Scientist: The target is a peptidase S24/S26A/S26B/S26C domain-containing protein from Bacteroidaceae: MKTNLLAFKVTGDSMDDGTRSSFEPGDKLIVQPFSIGDFRNSIGNDLNSFWVIEMKKGVLVRQIVEYANDTIKCHPLNSSEQYTDTFIEIENIVKMYRVMQLQRKPIRYGE

The starting antibody Fv, with heavy (HC) and light (LC) chains each numbered sequentially, is: VH: QITLKESGPTLVKPTQTLTLTCTFSGFSLSSDEYGASWIRQPPGKALEWLASILGNNIKAYNPSLKSRLTVTKDTSKNQVVLTMTNMDPVDTATYYCARANDVGFGYWGQGTLVTVSS VL: DIQMTQSPSSLSTSVGDRVTITCRASQDISKDVAWYQQKPGKAPKLLIYDASKLQSGVASRFSGSGSGTDFTFTISSLQPEDVATYFCQQYKDRTDTFGQGTKLEIK

Predicted complex (target, then binder):
Amino acid sequence: MKTNLLAFKVTGDSMDDGTRSSFEPGDKLIVQPFSIGDFRNSIGNDLNSFWVIEMKKGVLVRQIVEYANDTIKCHPLNSSEQYTDTFIEIENIVKMYRVMQLQRKPIRYGE
Amino acid sequence: QITLKESGPTLVKPTQTLTLTCTFSGFSLSSDEYGASWIRQPPGKALEWLASILGNNIKAYNPSLKSRLTVTKDTSKNQVVLTMTNMDPVDTATYYCARANDVGFGYWGQGTLVTVSS
Amino acid sequence: DIQMTQSPSSLSTSVGDRVTITCRASQDISKDVAWYQQKPGKAPKLLIYDASKLQSGVASRFSGSGSGTDFTFTISSLQPEDVATYFCQQYKDRTDTFGQGTKLEIK
């Protein structure tokens, strides 16, 4: 497997649920790019994983909780009213990036 | 209830720089799904898209005007700002801001008429 | 750069008539077309997106069709409140282009 990992800086709060395991603005995600074809072939066996989803006019960070009929159900961890589960047709996606690792600055005591 | 409001000068002299601000209410520009766009319309003429700042903070500009345009976003003020340099009388138009995503523009401000005249 | 050619530029017809407005894209834009209504002194209102999908709260007499380069907007039965200018818009890429507009009037 050829590893071509990238870094993605979280800029929105859609995946911030207030817990340490969620993604906060400013967090760095280490991501693996997927072609759309590879994504179609793999997502059915990788549900509930976290993805950076590149659209034409936006970049979303979501948990993919369902896949059927070439459509993914995208779940934001933030429960505020402006965020709801959405359905995205794969044909509307430019690129997919699977989240492999969250990198966050350690807490520093005494500074 | 989502609203957008354009603010800025209504009269600008030729060669001056126009700065317009769009203020959003009823949703946060910290959203990764939505961005903002600027569209203008000369009196009695077609709509012309100018610039967008997308939910991923990627900027896009009308290629014919790109050298004159800058768009920025201030999430803390829930504002998007357009700067357009070297104004000319042909730039007289109503300037709109709109909320942008991967489909058309579902929410628009009321627009602000900017007149460029000596 | 993707250009949208809209026709006709103006149209005058009677209440109850079927209205058809077309847009042609200079290249294949799949279904990435929206249609807007604009009344004098007001901002445009989105009616149709993705060529054929009706925006929430929009009357069912409005419809759209097409794919590729040729797109059609239809009002099945013209009402007095439909007097407006109508625009198409492409959003295939990160740039946007509007058609020139169609001014619709009632005889």

Colleague: All structures and outcomes here are predictions, with no measurements behind them.

Scientist: What does the first trial, HC Asn56Tyr in CDR-H2, do?

Colleague: The modelled interface improves greatly. Asparagine rests against target Gly58 and Val59. Tyrosine keeps Val59, reaches Phe8 and hydrogen-bonds to Thr11, so its reach probably helps in this pose. This becomes the parent sequence.

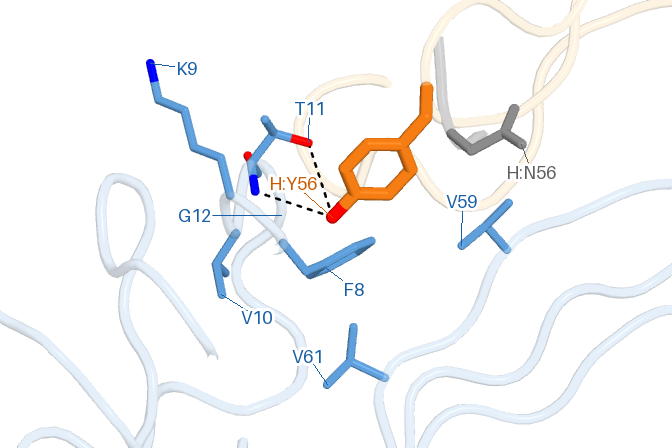
HC Asn56Tyr, old side chain gray and new orange, with target residues including Phe8, Thr11 and Val59 in blue. These views use one predicted model apiece and draw its polar contacts as dashes; the text counts only contacts that most of the models share.

Scientist: And LC Lys53Tyr in CDR-L2?

Colleague: It scores far below the parent sequence and is dropped. Lysine forms a salt bridge with target Glu89, which tyrosine cannot replace. No reliable pose emerges for the variant.

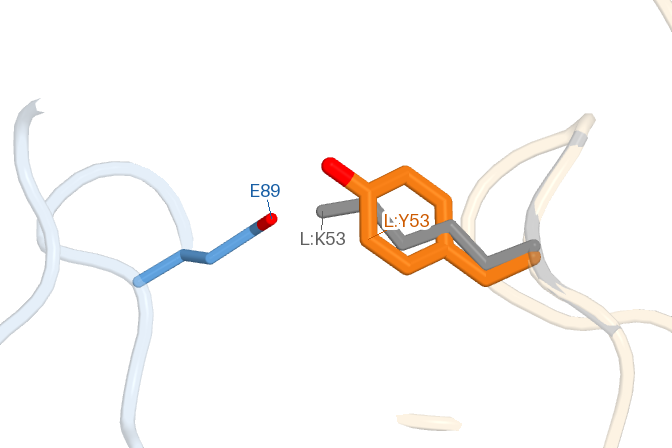
LC Lys53Tyr near target Glu89, with the variant overlaid on the earlier pose.

Scientist: What about HC Glu33Val in CDR-H1?

Colleague: The calculation strongly disfavors it, so glutamate stays. Glutamate hydrogen-bonds to target Ser14, lies against Leu60 and pairs with Arg62. The variant cannot be placed confidently, plausibly because valine offers neither polar side-chain contact.

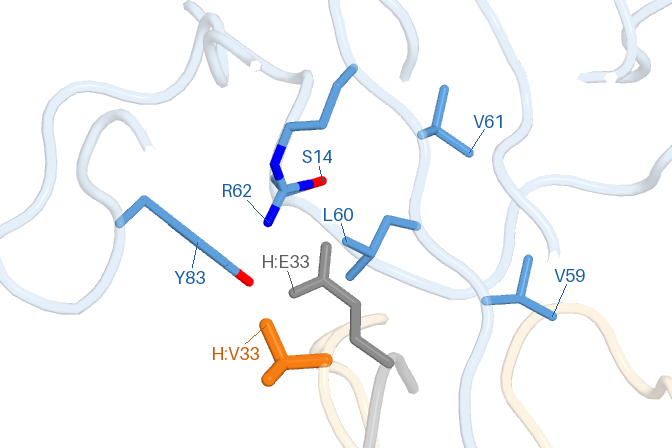
HC Glu33Val with target Ser14, Leu60 and Arg62.

Scientist: Suppose HC Val103Phe in CDR-H3 comes together with LC Lys53Tyr?

Colleague: Predicted affinity is much higher, and both edits are kept. The pose shifts: where valine touched target Asn92, phenylalanine meets the hydrophobic Met55, Leu60 and Ile88. Tyrosine trades the Glu89 salt bridge for a hydrogen bond to target Thr71 and contact with Phe87. Since tyrosine alone is disfavored, phenylalanine appears to enable this arrangement.

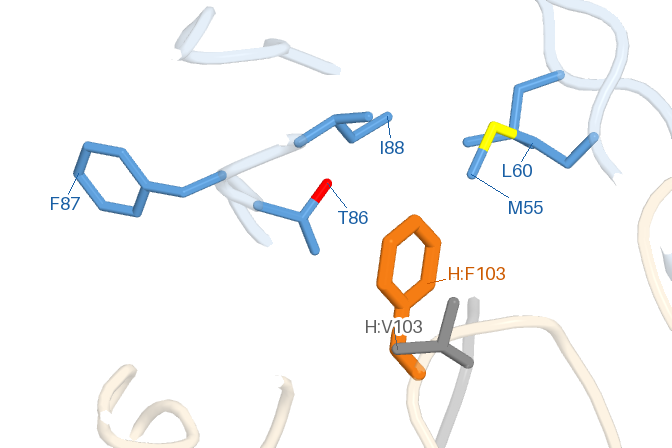
HC Val103Phe with target Met55, Leu60 and Ile88, the old binder overlaid on the new pose.

Scientist: How does HC Ser30Thr in CDR-H1 fare?

Colleague: It scores about level, so serine stays. Either residue only grazes target Thr11, leaving the extra methyl little to do.

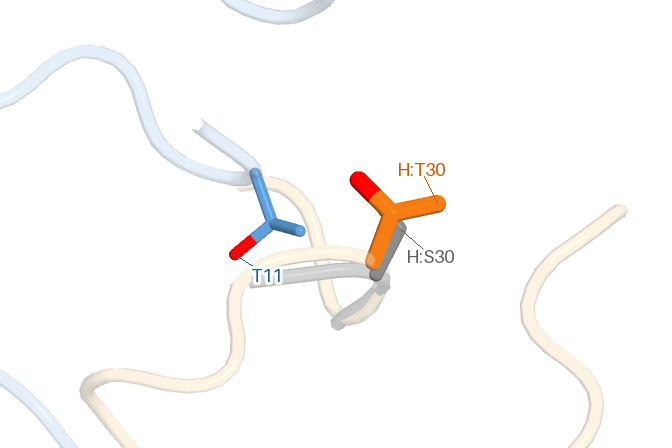
HC Ser30Thr beside target Thr11.

Scientist: And HC Ser31Lys in CDR-H1 with LC Asp96Lys in CDR-L3?

Colleague: The modelled interface deteriorates sharply, and neither is kept. Serine only skims target Thr11 and Gly12, while aspartate pairs with target Lys57. The variant has no dependable pose, and this trial cannot separate the edits.

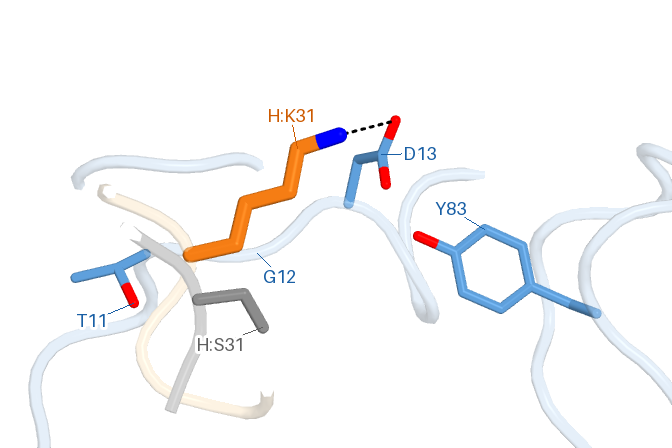
HC Ser31Lys near target Thr11, Gly12 and Asp13.

Scientist: What does LC Asp96Lys do alone?

Colleague: It also scores far below the parent sequence and is discarded. Again no pose is convincing. The charge reversal is damaging by itself, probably because it puts a positive charge beside target Lys57.

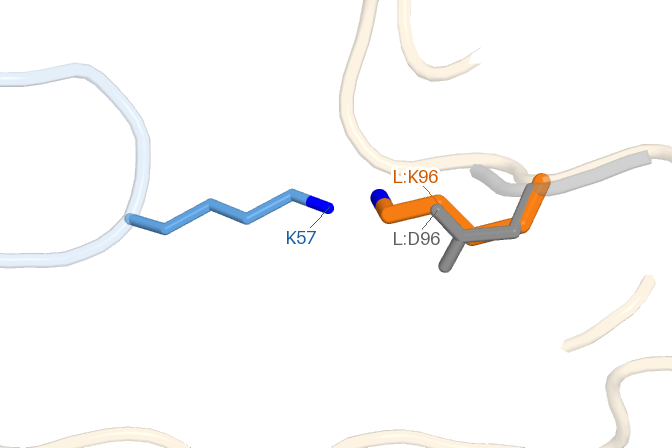
LC Asp96Lys near target Lys57, with the variant overlaid on the earlier pose.

Scientist: What happens with HC Phe27Tyr in CDR-H1?

Colleague: Predicted affinity is much lower, so phenylalanine stays. Both rings only brush target Gln82, which explains little. The hydroxyl may disturb the loop, since HC Gly26 and HC Asp32 lose backbone hydrogen bonds to the target, although HC Ser28 gains one.

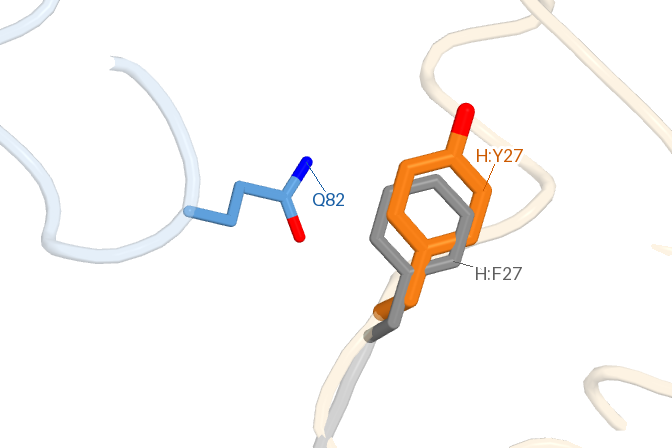
HC Phe27Tyr near target Gln82, the old binder overlaid on the new pose.

Scientist: How about HC Glu33Asp with LC Tyr53Lys?

Colleague: The pair is strongly disfavored by the calculation and set aside. The shorter aspartate keeps target Arg62 and Leu60 and gains a backbone bond with Val59, but loses Ser14. Lysine gives up target Thr71 and Phe87 for a glancing contact with Glu89. Either edit could be responsible.

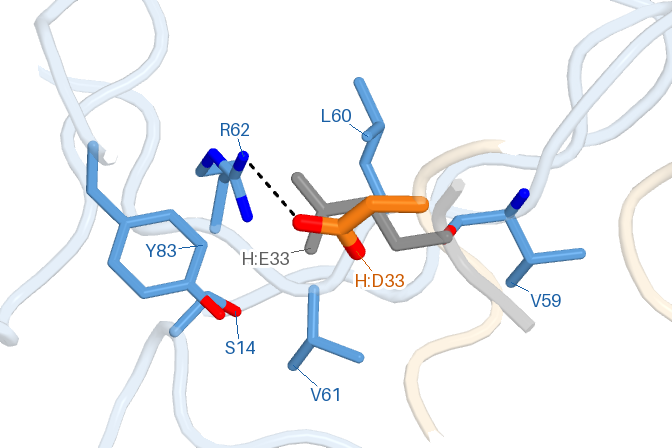
HC Glu33Asp with target Ser14, Val59, Leu60 and Arg62.

Scientist: And LC Tyr53Lys with LC Asp93Asn in CDR-L3?

Colleague: That scores below the parent sequence, which stands. Lysine pairs with target Glu89 but loses tyrosine's contacts with Thr71 and Phe87. Neutral asparagine forfeits a salt bridge to target Lys56 and finds no lasting partner. Both losses may contribute.

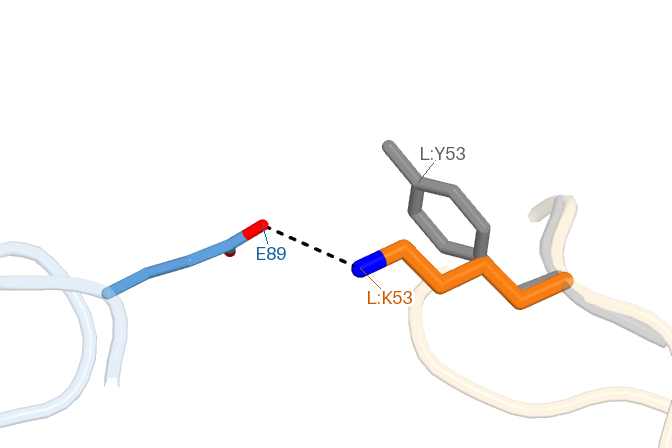
LC Tyr53Lys near target Glu89, the old binder overlaid on the new pose.

Scientist: What does HC Glu33Gln do?

Colleague: Predicted affinity is far lower, and the edit is dropped. No trustworthy pose remains. Glutamine is about glutamate's size and can still hydrogen-bond, which suggests that the negative charge facing target Arg62 matters.

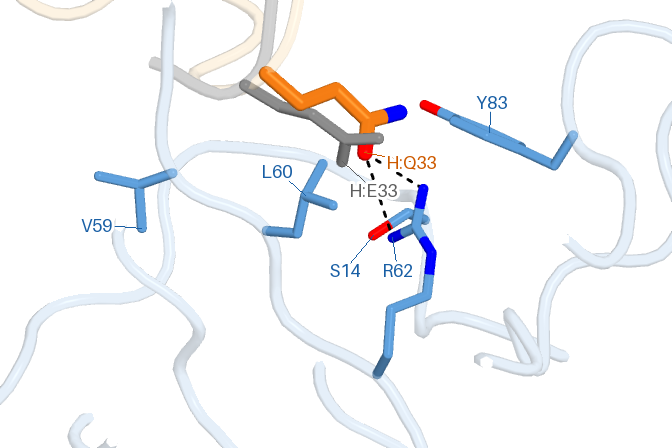
HC Glu33Gln with target Ser14, Leu60 and Arg62.

Scientist: And HC Tyr56Asn, restoring the starting residue?

Colleague: The modelled interface improves, giving a new parent sequence. In the shifted pose, tyrosine only leans on target Val59. Asparagine hydrogen-bonds to the backbone of target Lys56 and lies against Lys57, where the two main chains also bond. The preferred residue here seems to depend on the pose.

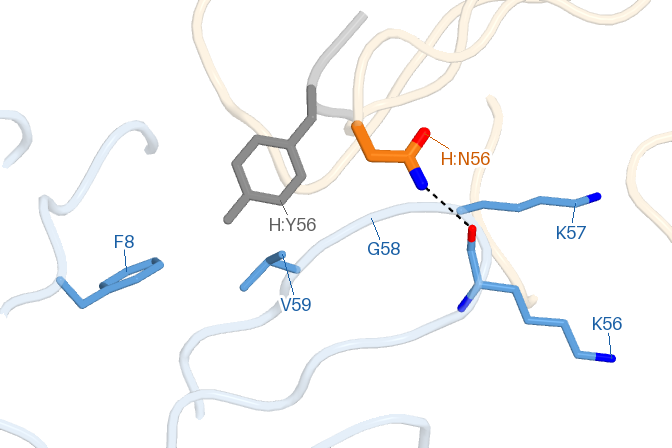
HC Tyr56Asn with target Lys56, Lys57 and Val59.

Scientist: What about HC Leu54Gln in CDR-H2, LC Asp50Glu in CDR-L2 and LC Arg94Tyr in CDR-L3 together?

Colleague: The calculation favors them, and all three carry forward. Glutamine sits against target Lys57 as leucine did. The longer glutamate turns a faint contact with target Asn92 into a hydrogen bond. Tyrosine keeps arginine's bond to the target Lys56 backbone and lies along Lys56 and Lys57, perhaps also easing charge repulsion. Meanwhile, LC Asp93 gains a salt bridge to target Lys56, and LC Asp96 loses its bridge to Lys57. No single edit can take the credit.

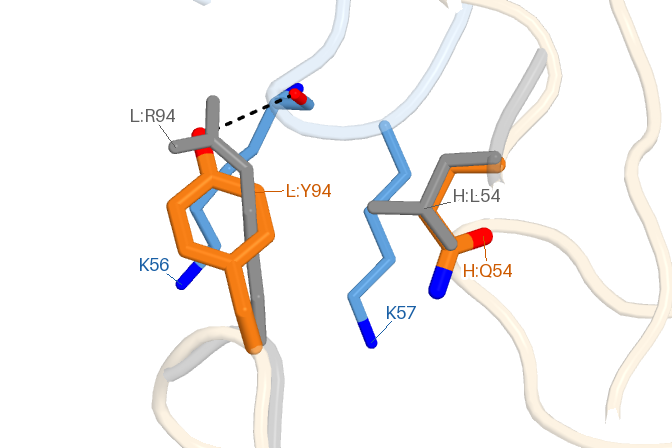
LC Arg94Tyr and HC Leu54Gln with target Lys56 and Lys57.

Scientist: How does HC Asp102Gly in CDR-H3 fare?

Colleague: The modelled interface deteriorates badly, so aspartate stays. It nestles against target Met55 and Lys57 and hydrogen-bonds to the backbone of Lys56 and Lys57. Glycine hardly reaches Lys57 and may also loosen the loop.

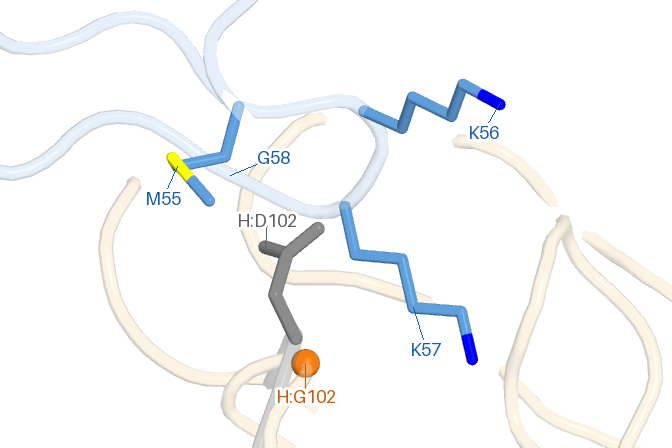
HC Asp102Gly with target Met55, Lys56 and Lys57.

Scientist: And HC Phe103Ser with LC Tyr53Lys?

Colleague: Predicted affinity is lower, and neither is kept. Phenylalanine now covers target Met55, Thr86 and Ile88, whereas small, polar serine makes no stable contact. Lysine retains target Phe87 and swaps a hydrogen bond to Glu89 for a salt bridge, but loses Thr71. Reduced packing is a plausible cause, though the edits' shares are unknown.

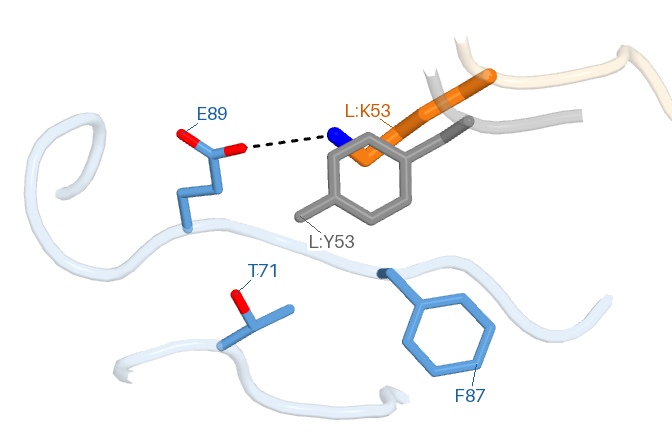
LC Tyr53Lys with target Thr71, Phe87 and Glu89.

Scientist: What does HC Ser30Ile do?

Colleague: Predicted affinity is essentially unchanged, and the parent sequence stands. Like serine, isoleucine only skirts target Thr11, so this position seems tolerant.

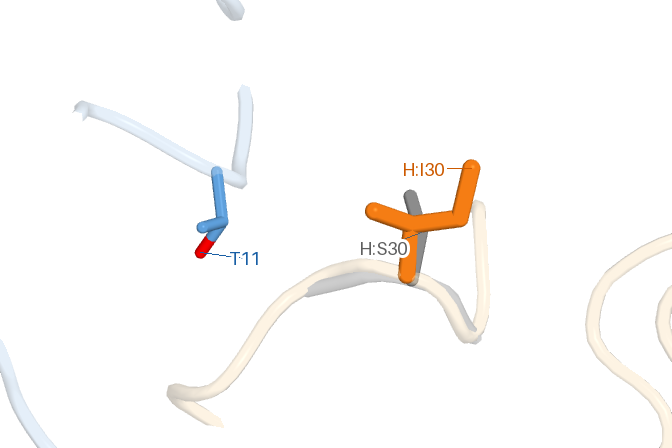
HC Ser30Ile beside target Thr11.

Scientist: How about HC Ser31Gly and HC Tyr34His in CDR-H1, with HC Tyr107Ile in CDR-H3?

Colleague: They score below the parent sequence and are dropped. Glycine, like serine, is marginal at target Thr11, and histidine loses faint contacts with target Arg62, Gln82 and Tyr83. Isoleucine gives up a hydrogen bond to the target Glu81 backbone and packing against Gln82. HC Asp32 also lets go of target Thr11. The cost cannot be assigned to one edit.

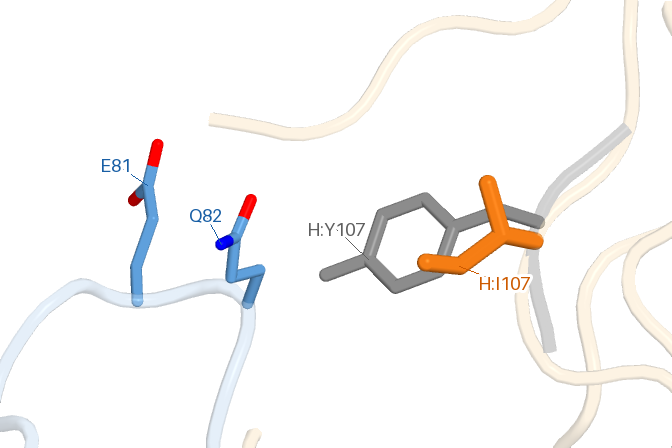
HC Tyr107Ile with target Glu81 and Gln82.

Scientist: Which design ranks highest overall?

Colleague: The one carrying HC Leu54Gln, HC Val103Phe, LC Asp50Glu, LC Lys53Tyr and LC Arg94Tyr. It scores far above the start, with a confidently predicted interface: VH: QITLKESGPTLVKPTQTLTLTCTFSGFSLSSDEYGASWIRQPPGKALEWLASIQGNNIKAYNPSLKSRLTVTKDTSKNQVVLTMTNMDPVDTATYYCARANDFGFGYWGQGTLVTVSS VL: DIQMTQSPSSLSTSVGDRVTITCRASQDISKDVAWYQQKPGKAPKLLIYEASYLQSGVASRFSGSGSGTDFTFTISSLQPEDVATYFCQQYKDYTDTFGQGTKLEIK

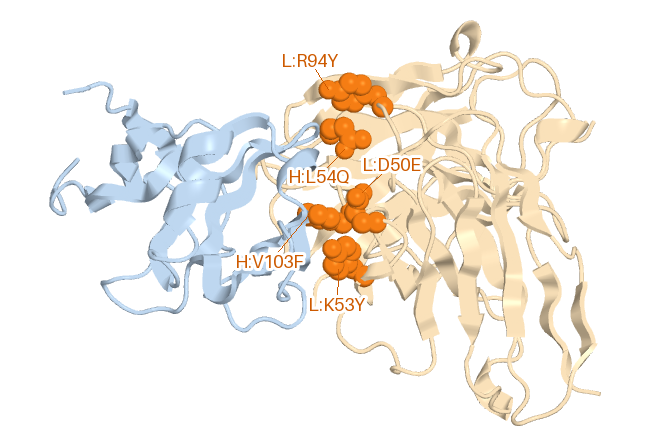
The final complex, target pale blue and binder pale orange, with side chains that differ from the start as orange spheres.

Scientist: So what does this target want from a binder?

Colleague: The predictions favor a negative charge, HC Glu33, facing target Arg62 and Ser14, with HC Asp32 holding target Thr11 and Val59. They favor short polar side chains, HC Asp102 and, in this pose, HC Asn56, bonding to the backbone around target Lys56 and Lys57. Those lysines are flanked by acidic LC Asp93 and aromatic LC Tyr94, though neither position is tested alone. The aromatic pair HC Phe103 and LC Tyr53 is favored together, covering target Met55, Phe87 and Ile88.

HC position 30 tolerates threonine or isoleucine. The predictions disfavor neutralizing HC Glu33, removing the HC Asp102 side chain, adding a hydroxyl to HC Phe27, introducing LC Tyr53 without HC Phe103, and placing lysine at LC position 96 near target Lys57.